Q: What chemical problem does this site pose for an antibody Fv?

A: The target, an AraC family transcriptional regulator from Bacillota, or possibly one domain of it, offers a patch where charged and polar groups sit beside exposed hydrophobic side chains. A binder must cover the greasy parts while giving any polar group it buries a partner. Every structure and binding effect here is computed rather than measured.

Q: These are the starting sequences, with HC for the binder's heavy chain, LC for its light chain, and sequential numbering along each.

Target: MHPIEQLLANNNTTTTDVESNTRLKEGSLQKIIDKDIRTSDISLRILSQIAIFLNTGADIIAKQLSDIEVVSDLVFLIED

Starting binder: VH: QVQLQQSGAELARPGASVKLSCKASGYTFTGYNMQWLKQRPGQGLEWIGAIIPGSGFTKFTQKFKDKATLTADKSSTTAYMQLSSLASEDSAVYYCARLVIKEDGYDYWGQGTTLTVSS VL: QAVVTQESALTTSPGETVTLTCRSSTGAVGDVYPANWVQEKPDHLFTGLIGGTTNRGPGVPARFSGSLIGDKAALIITGAQTEDEAIYFCALIRAMTSVFGGGTKLTVL

The two are predicted to dock like this:
Amino acid sequence: MHPIEQLLANNNTTTTDVESNTRLKEGSLQKIIDKDIRTSDISLRILSQIAIFLNTGADIIAKQLSDIEVVSDLVFLIED
Amino acid sequence: QVQLQQSGAELARPGASVKLSCKASGYTFTGYNMQWLKQRPGQGLEWIGAIIPGSGFTKFTQKFKDKATLTADKSSTTAYMQLSSLASEDSAVYYCARLVIKEDGYDYWGQGTTLTVSS
Amino acid sequence: QAVVTQESALTTSPGETVTLTCRSSTGAVGDVYPANWVQEKPDHLFTGLIGGTTNRGPGVPARFSGSLIGDKAALIITGAQTEDEAIYFCALIRAMTSVFGGGTKLTVL
Repeated sequence: MHPIEQLLANNNTTTTDVESNTRLKEGSLQKIIDKDIRTSDISLRILSQIAIFLNTGADIIAKQLSDIEVVSDLVFLIED
Repeated sequence: QVQLQQSGAELARPGASVKLSCKASGYTFTGYNMQWLKQRPGQGLEWIGAIIPGSGFTKFTQKFKDKATLTADKSSTTAYMQLSSLASEDSAVYYCARLVIKEDGYDYWGQGTTLTVSS
Repeated sequence: QAVVTQESALTTSPGETVTLTCRSSTGAVGDVYPANWVQEKPDHLFTGLIGGTTNRGPGVPARFSGSLIGDKAALIITGAQTEDEAIYFCALIRAMTSVFGGGTKLTVL
């Protein structure tokens, strides 16, 4: 599960909710998920729209995504 | 022909709860954001909160997060707002309105529901 | 929290051009905080006029237009009519959240 998917699920929402209720274009989050884009490569503009939707700061969103990504990387490394 | 039909006037006692309804027709209910607003006599509009009817996701102002509960029934295309622990300052006209996010605009409004809280 | 400020009252005459303004305490009206304009007529009749700061809604008379003037959103009524006597609210919208101004009472004499 991509970190964006996990973050939104943790907040009881979806990529569709965010895309449809912010300035993001339809499919923009899904594209990040489908291409498995790393947290460090997600633009501040996208992080800011997620943050606005969730009533928080873009810095907090970036940290939460990074933390999810680190755990996922550690699980993969251990199972390998 | 988009229409938002709100429930009739309510009279309540302090400490009670009331559930207001907003019946939507003429559009895909789950495809649009539903907004709730308050207007006290002689005062402007105050934003209460919003619901995404498809998922049930809600947002509120800090003032209303413990006062109001928003729900939506997809089968009846009806949005609901429950107000709890009613007090005299809750006496107002309450509106539902459709927000078109991509146009950043309120396009259709309900006719309003008058709530009177009397001791 | 952002505060949206509007003129409390304006007076105009039929045929005149009148400009109502809307500013935010944060000063970020426009692309970051698009403005919305709503008309309230007697008996709580609300009509959406302008969305996205400049976009006239369907069926809205052409005399209504929205723009940015400096750091303010503006509702411009070109050739005001007596039926335009109403209260006009500005709202700044961000991700399904809105902040409303206090409204401008427009009198057309």

Would I regret ordering threonine in place of HC Ile52 with glutamate in place of LC Asp31?

A: Probably; predicted binding gets worse. Ile52, in CDR-H2, rests against target Asp17, Asn21 and Phe53, and threonine trades that packing for a hydrogen bond to Asn21. In CDR-L1, the backbone hydrogen bond from position 31 to target Arg23 fades to a graze. A few contacts form elsewhere, but HC Lys59 loses target Asn55 and HC Lys102 loses target Ser20. The starting design remains the incumbent, the best so far.

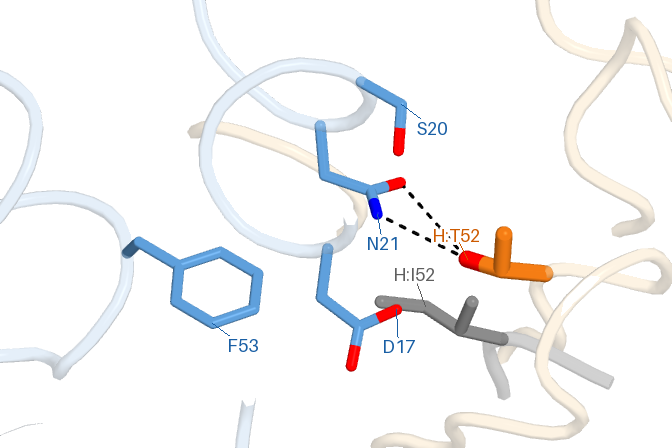
Threonine in place of HC Ile52 near target Asp17, Asn21 and Phe53, with old side chains gray, new ones orange and target residues blue. Here and below, any dashes link polar atoms that lie close in one sampled model; the description keeps to bonds found in a majority of the models.

Q: Does tryptophan in place of HC Asn33, with serine in place of LC Val32, weaken or strengthen the association?

A: It weakens it greatly in the prediction, leaving no reliable pose. Asn33, in CDR-H1, hydrogen bonds to target Asn21, while Val32 only brushes target Arg23. A bulky indole may not fit where a small amide does, though the two mutations cannot be separated.

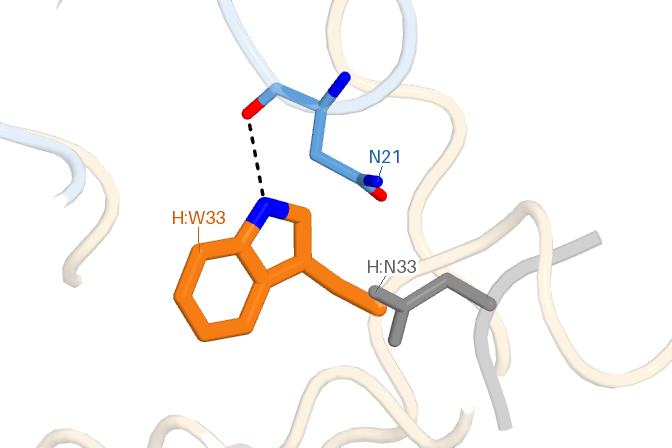
Tryptophan in place of HC Asn33, beside target Asn21.

Q: Any binding penalty from serine in place of HC Ile52 plus tyrosine in place of HC Lys59?

A: Yes, a large predicted penalty, and the complex becomes uncertain. Serine offers little of isoleucine's nonpolar surface. Lys59, also in CDR-H2, hydrogen bonds to target Asn55 and the backbone of target Phe53, an arrangement a rigid ring would probably struggle to copy.

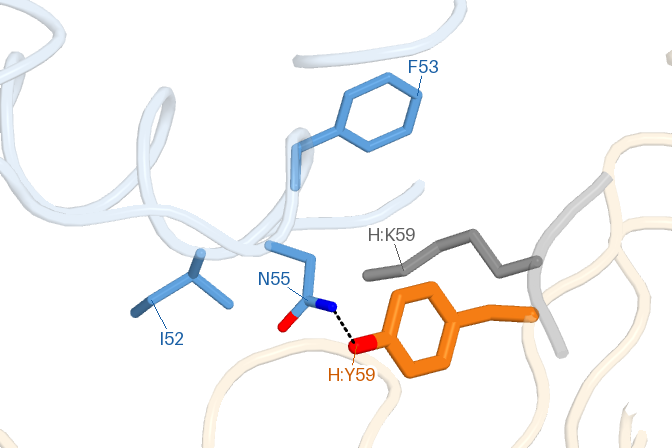
Tyrosine in place of HC Lys59, with target Ile52, Phe53 and Asn55.

Q: What do tyrosine in place of HC Asn33 and leucine in place of HC Lys102 do to affinity?

A: They sharply reduce predicted affinity, with no dependable docking. In the incumbent, Lys102 of CDR-H3 hydrogen bonds to the backbone of target Glu19, Thr22 and Leu24, where a helix gives way to a loop. An ammonium group suits exposed carbonyls, whereas leucine's side chain donates nothing. Asn33's amide goes too, so either loss could matter.

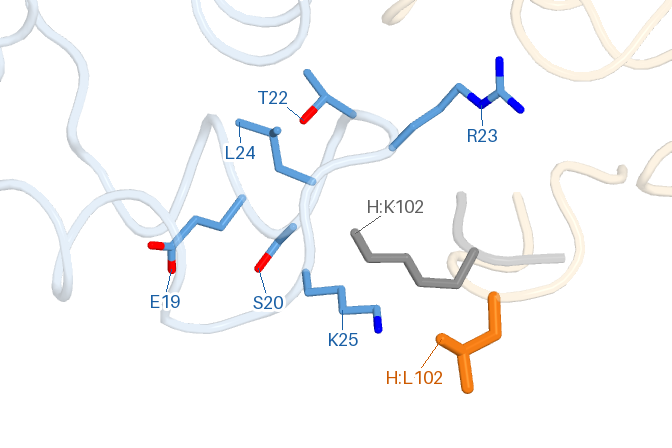
Leucine in place of HC Lys102, overlaid on the earlier pose near target Glu19, Thr22 and Leu24.

Q: Is glutamine in place of LC Asp31 something I'd regret ordering?

A: Not really; predicted binding is about unchanged. The backbone hydrogen bond to target Arg23 disappears, and glutamine finds no lasting contact, which suggests that bond contributes little. With nothing gained, the incumbent keeps Asp31.

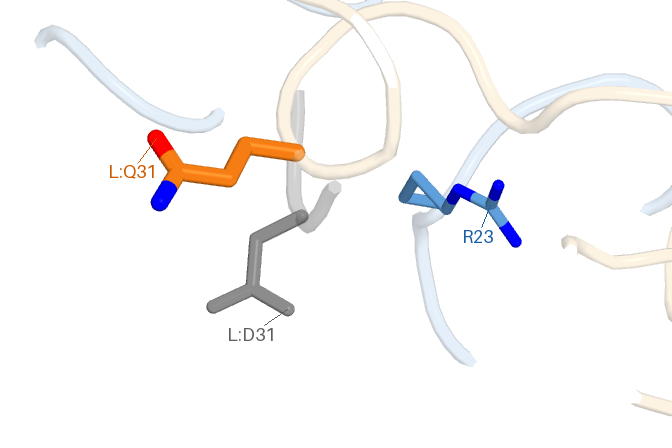
Glutamine in place of LC Asp31, with target Arg23.

Q: Is the association weaker or stronger with valine in place of HC Ile52 and tryptophan in place of HC Phe57?

A: Much weaker, as modelled, and the binder has no clear placement. In the incumbent these CDR-H2 residues both lean on target Phe53, and Phe57 also meets target Thr13. Shrinking one and enlarging the other keeps them hydrophobic but may spoil their joint shape.

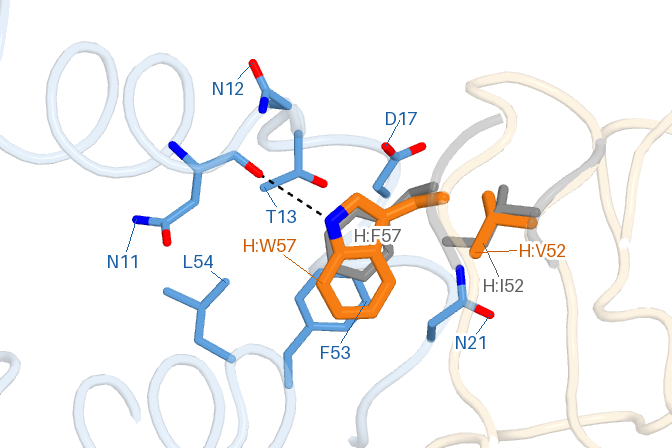
Tryptophan in place of HC Phe57 and valine in place of HC Ile52, near target Thr13, Asp17, Asn21 and Phe53.

Q: Is there a penalty for leucine in place of HC Phe57 with glycine in place of LC Ala95?

A: Yes, a heavy one is predicted, without a trustworthy pose. Leucine lacks the flat ring that meets target Thr13 and Phe53. Glycine removes the methyl group touching target Ile52 and may loosen CDR-L3. Either could be responsible.

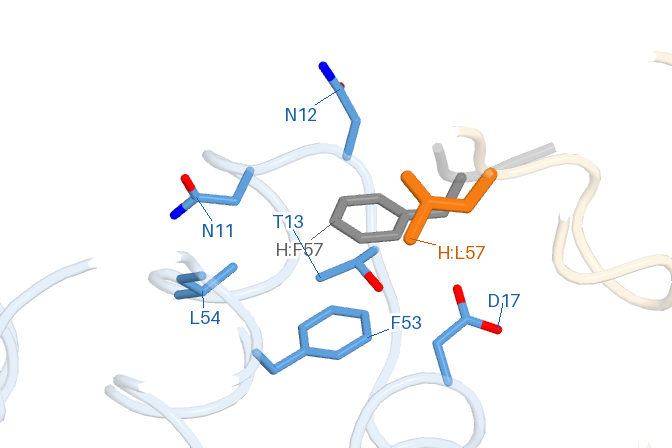
Leucine in place of HC Phe57, near target Thr13, Phe53 and Leu54.

Q: What does alanine in place of HC Ile52 do to affinity?

A: It reduces predicted affinity. Alanine scarcely reaches target Asp17 and Asn21 and loses target Phe53 altogether. HC Lys59 also lets go of target Asn55, and HC Lys102 of target Ser20. Since this mutation comes alone, it suggests that isoleucine's bulk both fills space and steadies other contacts.

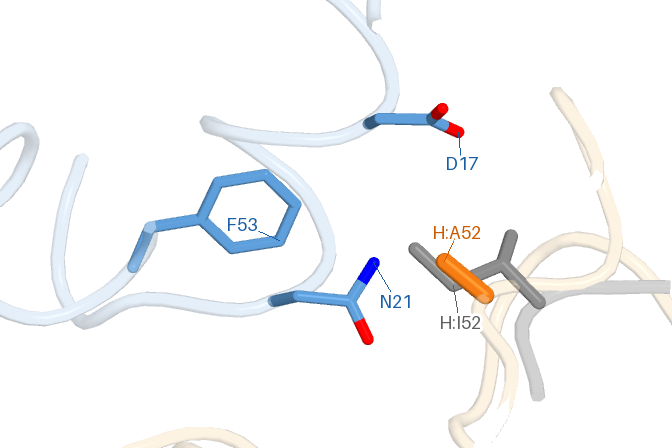
Alanine in place of HC Ile52, with target Asp17, Asn21 and Phe53.

Q: Would I regret leucine in place of HC Asn33 together with proline in place of HC Ser55?

A: Probably; predicted binding gets far worse, and no convincing complex emerges. These side chains cannot make Asn33's hydrogen bond to target Asn21 or Ser55's to target Asp17. Proline may also distort CDR-H2.

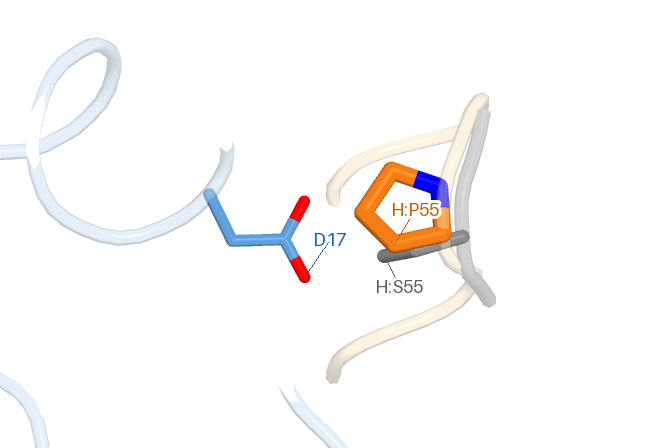
Proline in place of HC Ser55, superposed on the earlier pose beside target Asp17.

Q: Do tyrosine in place of HC Ser55 and leucine in place of HC Phe57 weaken or strengthen the association?

A: They are expected to weaken it severely, and the pose is unresolved. Tyrosine retains a hydroxyl but holds it much farther out than serine, probably beyond a good position for target Asp17. The ring against target Phe53 is removed at the same time.

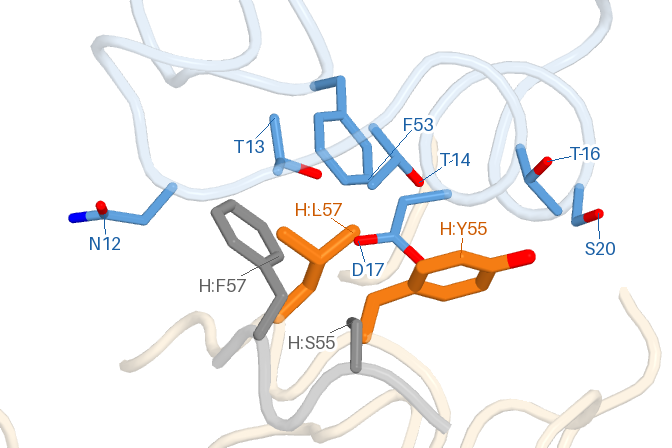
Tyrosine in place of HC Ser55 and leucine in place of HC Phe57, overlaid on the earlier pose near target Thr13, Asp17 and Phe53.

Q: Any penalty from valine in place of HC Ile52 plus aspartate in place of LC Ala95?

A: Yes, a predicted penalty. Both positions keep their partners, but HC Phe57 slips off target Thr13 and HC Lys102 off target Ser20. Aspartate sets a charge against hydrophobic target Ile52, and valine fills less space, so either may be costly.

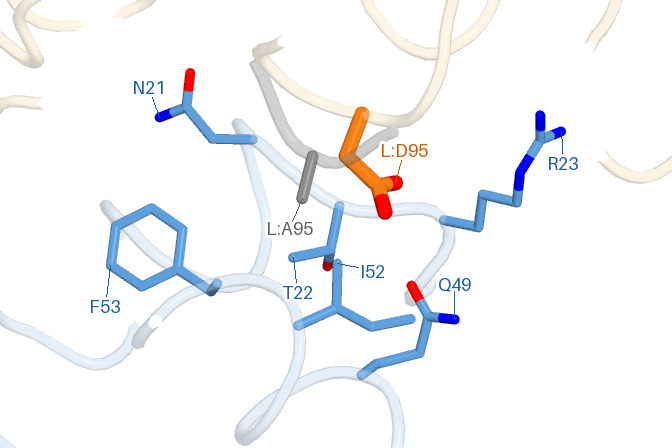
Aspartate in place of LC Ala95, near target Arg23, Ile52 and Phe53.

Q: What happens to affinity with valine in place of HC Ile101?

A: Predicted affinity rises, and this variant becomes the incumbent. Both side chains lie against target Asn21 from CDR-H3, so the contacts do not explain the gain. The shorter branch may simply fit more comfortably.

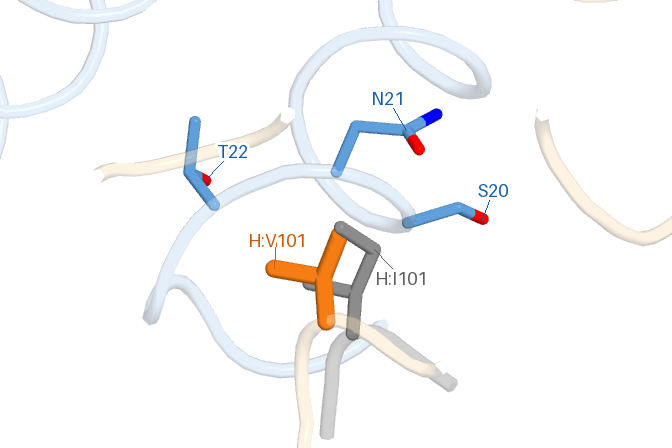
Valine in place of HC Ile101, beside target Ser20, Asn21 and Thr22.

Q: Would I regret ordering histidine in place of HC Ser55 with glutamine in place of HC Phe57?

A: Probably; modelled binding falls steeply, with no credible pose. In the incumbent, Phe57 covers target Thr13, Phe53 and Leu54, a largely nonpolar surface that presumably suits an amide poorly. Histidine may also be too large for serine's place by target Asp17.

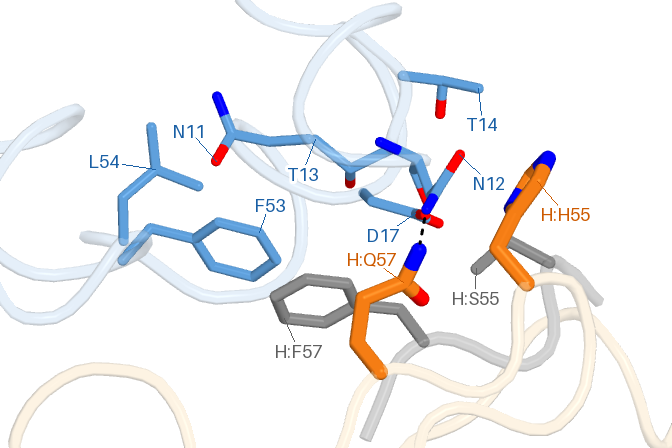
Glutamine in place of HC Phe57 and histidine in place of HC Ser55, near target Thr13, Asp17, Phe53 and Leu54.

Q: Do glutamate in place of LC Val32 and glutamine in place of LC Arg94 weaken or strengthen the association?

A: They strengthen it in the prediction, and both pass into the incumbent. Gln94, in CDR-L3, keeps arginine's contact with target Ile52. Glu32 skims target Arg23 as valine does, and now Ile52 too. Adding a negative charge and removing a positive one may ease the approach to Arg23, but neither mutation can claim the gain alone.

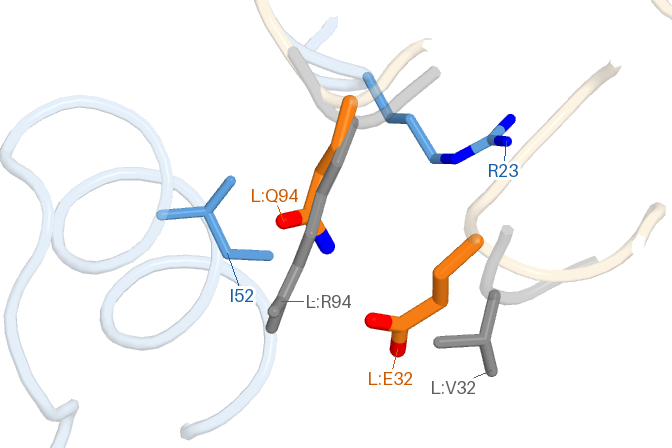
Glutamate in place of LC Val32 and glutamine in place of LC Arg94, with target Arg23 and Ile52.

Q: Any binding penalty from histidine in place of HC Ile52?

A: Yes, a large computed penalty. The incumbent's isoleucine contacts target Asp17 and Phe53, whereas histidine settles against target Ser20 and Asn21. HC Val101 gains target Thr22, but HC Phe57 loses target Thr13 and HC Lys102 loses Ser20. Bulk alone seems insufficient here; nonpolar character and shape probably matter too.

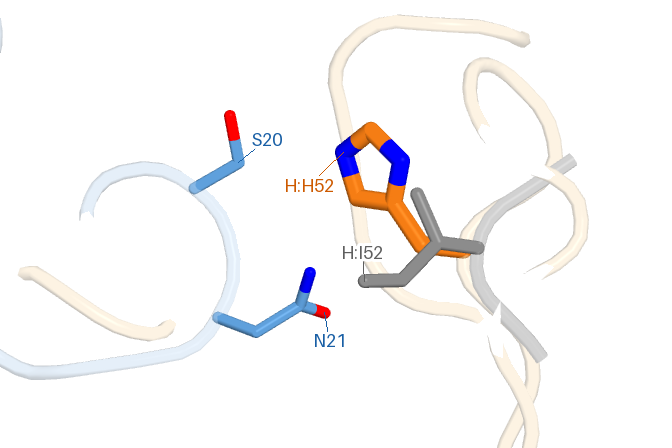
Histidine in place of HC Ile52 near target Ser20 and Asn21, with the old binder overlaid on the new pose.

Q: What do isoleucine in place of HC Val101 and glycine in place of LC Glu32 do to affinity?

A: They lower predicted affinity. Position 101 still meets target Asn21, while glycine stays faintly in touch with target Arg23 but loses target Ile52. HC Ile52 picks up Asn21, and HC Phe57 leaves target Leu54. Undoing the earlier valine gain plausibly contributes, as may removing the carboxylate.

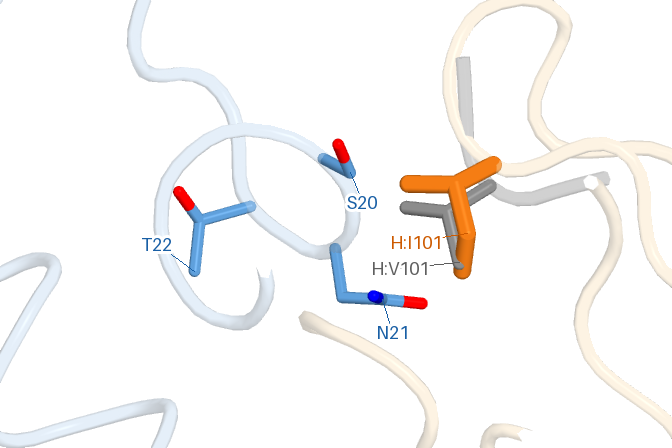
Isoleucine in place of HC Val101, beside target Ser20, Asn21 and Thr22.

Q: Is leucine in place of LC Glu32 something I'd regret ordering?

A: Probably; predicted binding gets worse. Glutamate's light touches on target Arg23 and Ile52 vanish, although HC Ile52 gains target Asn21. This lone mutation suggests that the acid matters more than its faint contacts imply, perhaps by attracting Arg23.

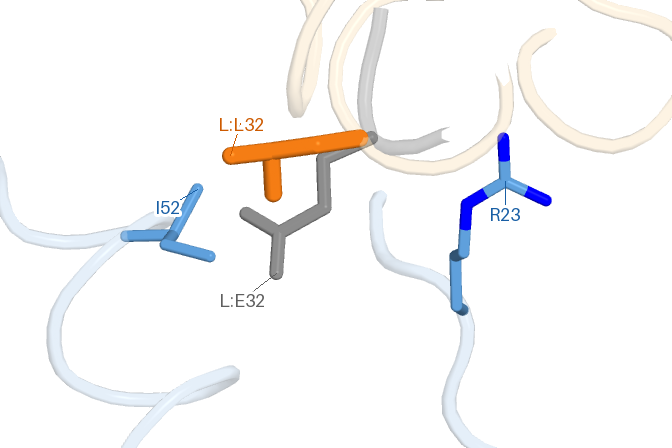
Leucine in place of LC Glu32, with target Arg23 and Ile52.

Q: Do aspartate in place of LC Val29 and aspartate in place of LC Pro34 weaken or strengthen the association?

A: They are predicted to strengthen it, and both are kept. Val29 has no steady contact, Pro34 only grazes target Arg23, and neither aspartate holds the target. HC Lys102 shifts its packing from target Ser20 to Thr22. Direct contacts leave the gain unexplained, though a more negative or reshaped CDR-L1 may suit Arg23.

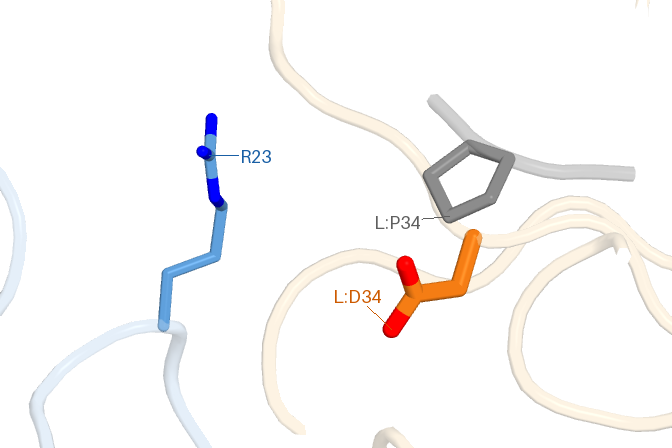
Aspartate in place of LC Pro34, with target Arg23.

Q: Which design comes out best overall?

A: That last variant, carrying HC Val101 and LC Asp29, Glu32, Asp34 and Gln94. It is predicted to bind far better than the start, with a confidently modelled interface in which LC Glu32 forms a salt bridge to target Arg23.

Final binder: VH: QVQLQQSGAELARPGASVKLSCKASGYTFTGYNMQWLKQRPGQGLEWIGAIIPGSGFTKFTQKFKDKATLTADKSSTTAYMQLSSLASEDSAVYYCARLVVKEDGYDYWGQGTTLTVSS VL: QAVVTQESALTTSPGETVTLTCRSSTGADGDEYDANWVQEKPDHLFTGLIGGTTNRGPGVPARFSGSLIGDKAALIITGAQTEDEAIYFCALIQAMTSVFGGGTKLTVL

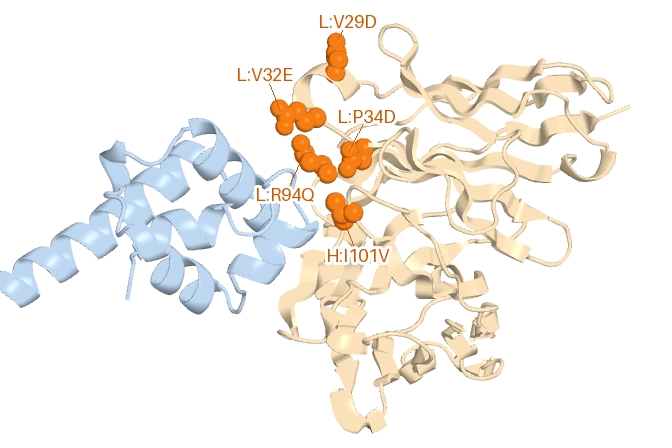
The final complex, with the target pale blue, the binder pale orange and side chains that differ from the start as orange spheres.

Q: What does this target want from a binder?

A: The predictions favor nonpolar cover around target Phe53 and Ile52, supplied by HC Ile52 and Phe57 and by LC Ala95 and Met96. They favor keeping compact hydrogen bonders, HC Asn33 for target Asn21 and HC Ser55 for target Asp17, and keeping HC Lys59 and Lys102 to reach the target's backbone. The evidence for those polar residues, and for Phe57 and Ala95, comes only from paired mutations, and Met96 is never varied.

They also favor valine over isoleucine at HC 101 and an acidic CDR-L1 facing target Arg23, especially Glu32, accompanied by neutral LC Gln94. They discourage smaller or polar residues at HC 52, leucine at LC 32 and, more tentatively, bulky replacements for HC Asn33 or Ser55 and any substitute tried for HC Phe57.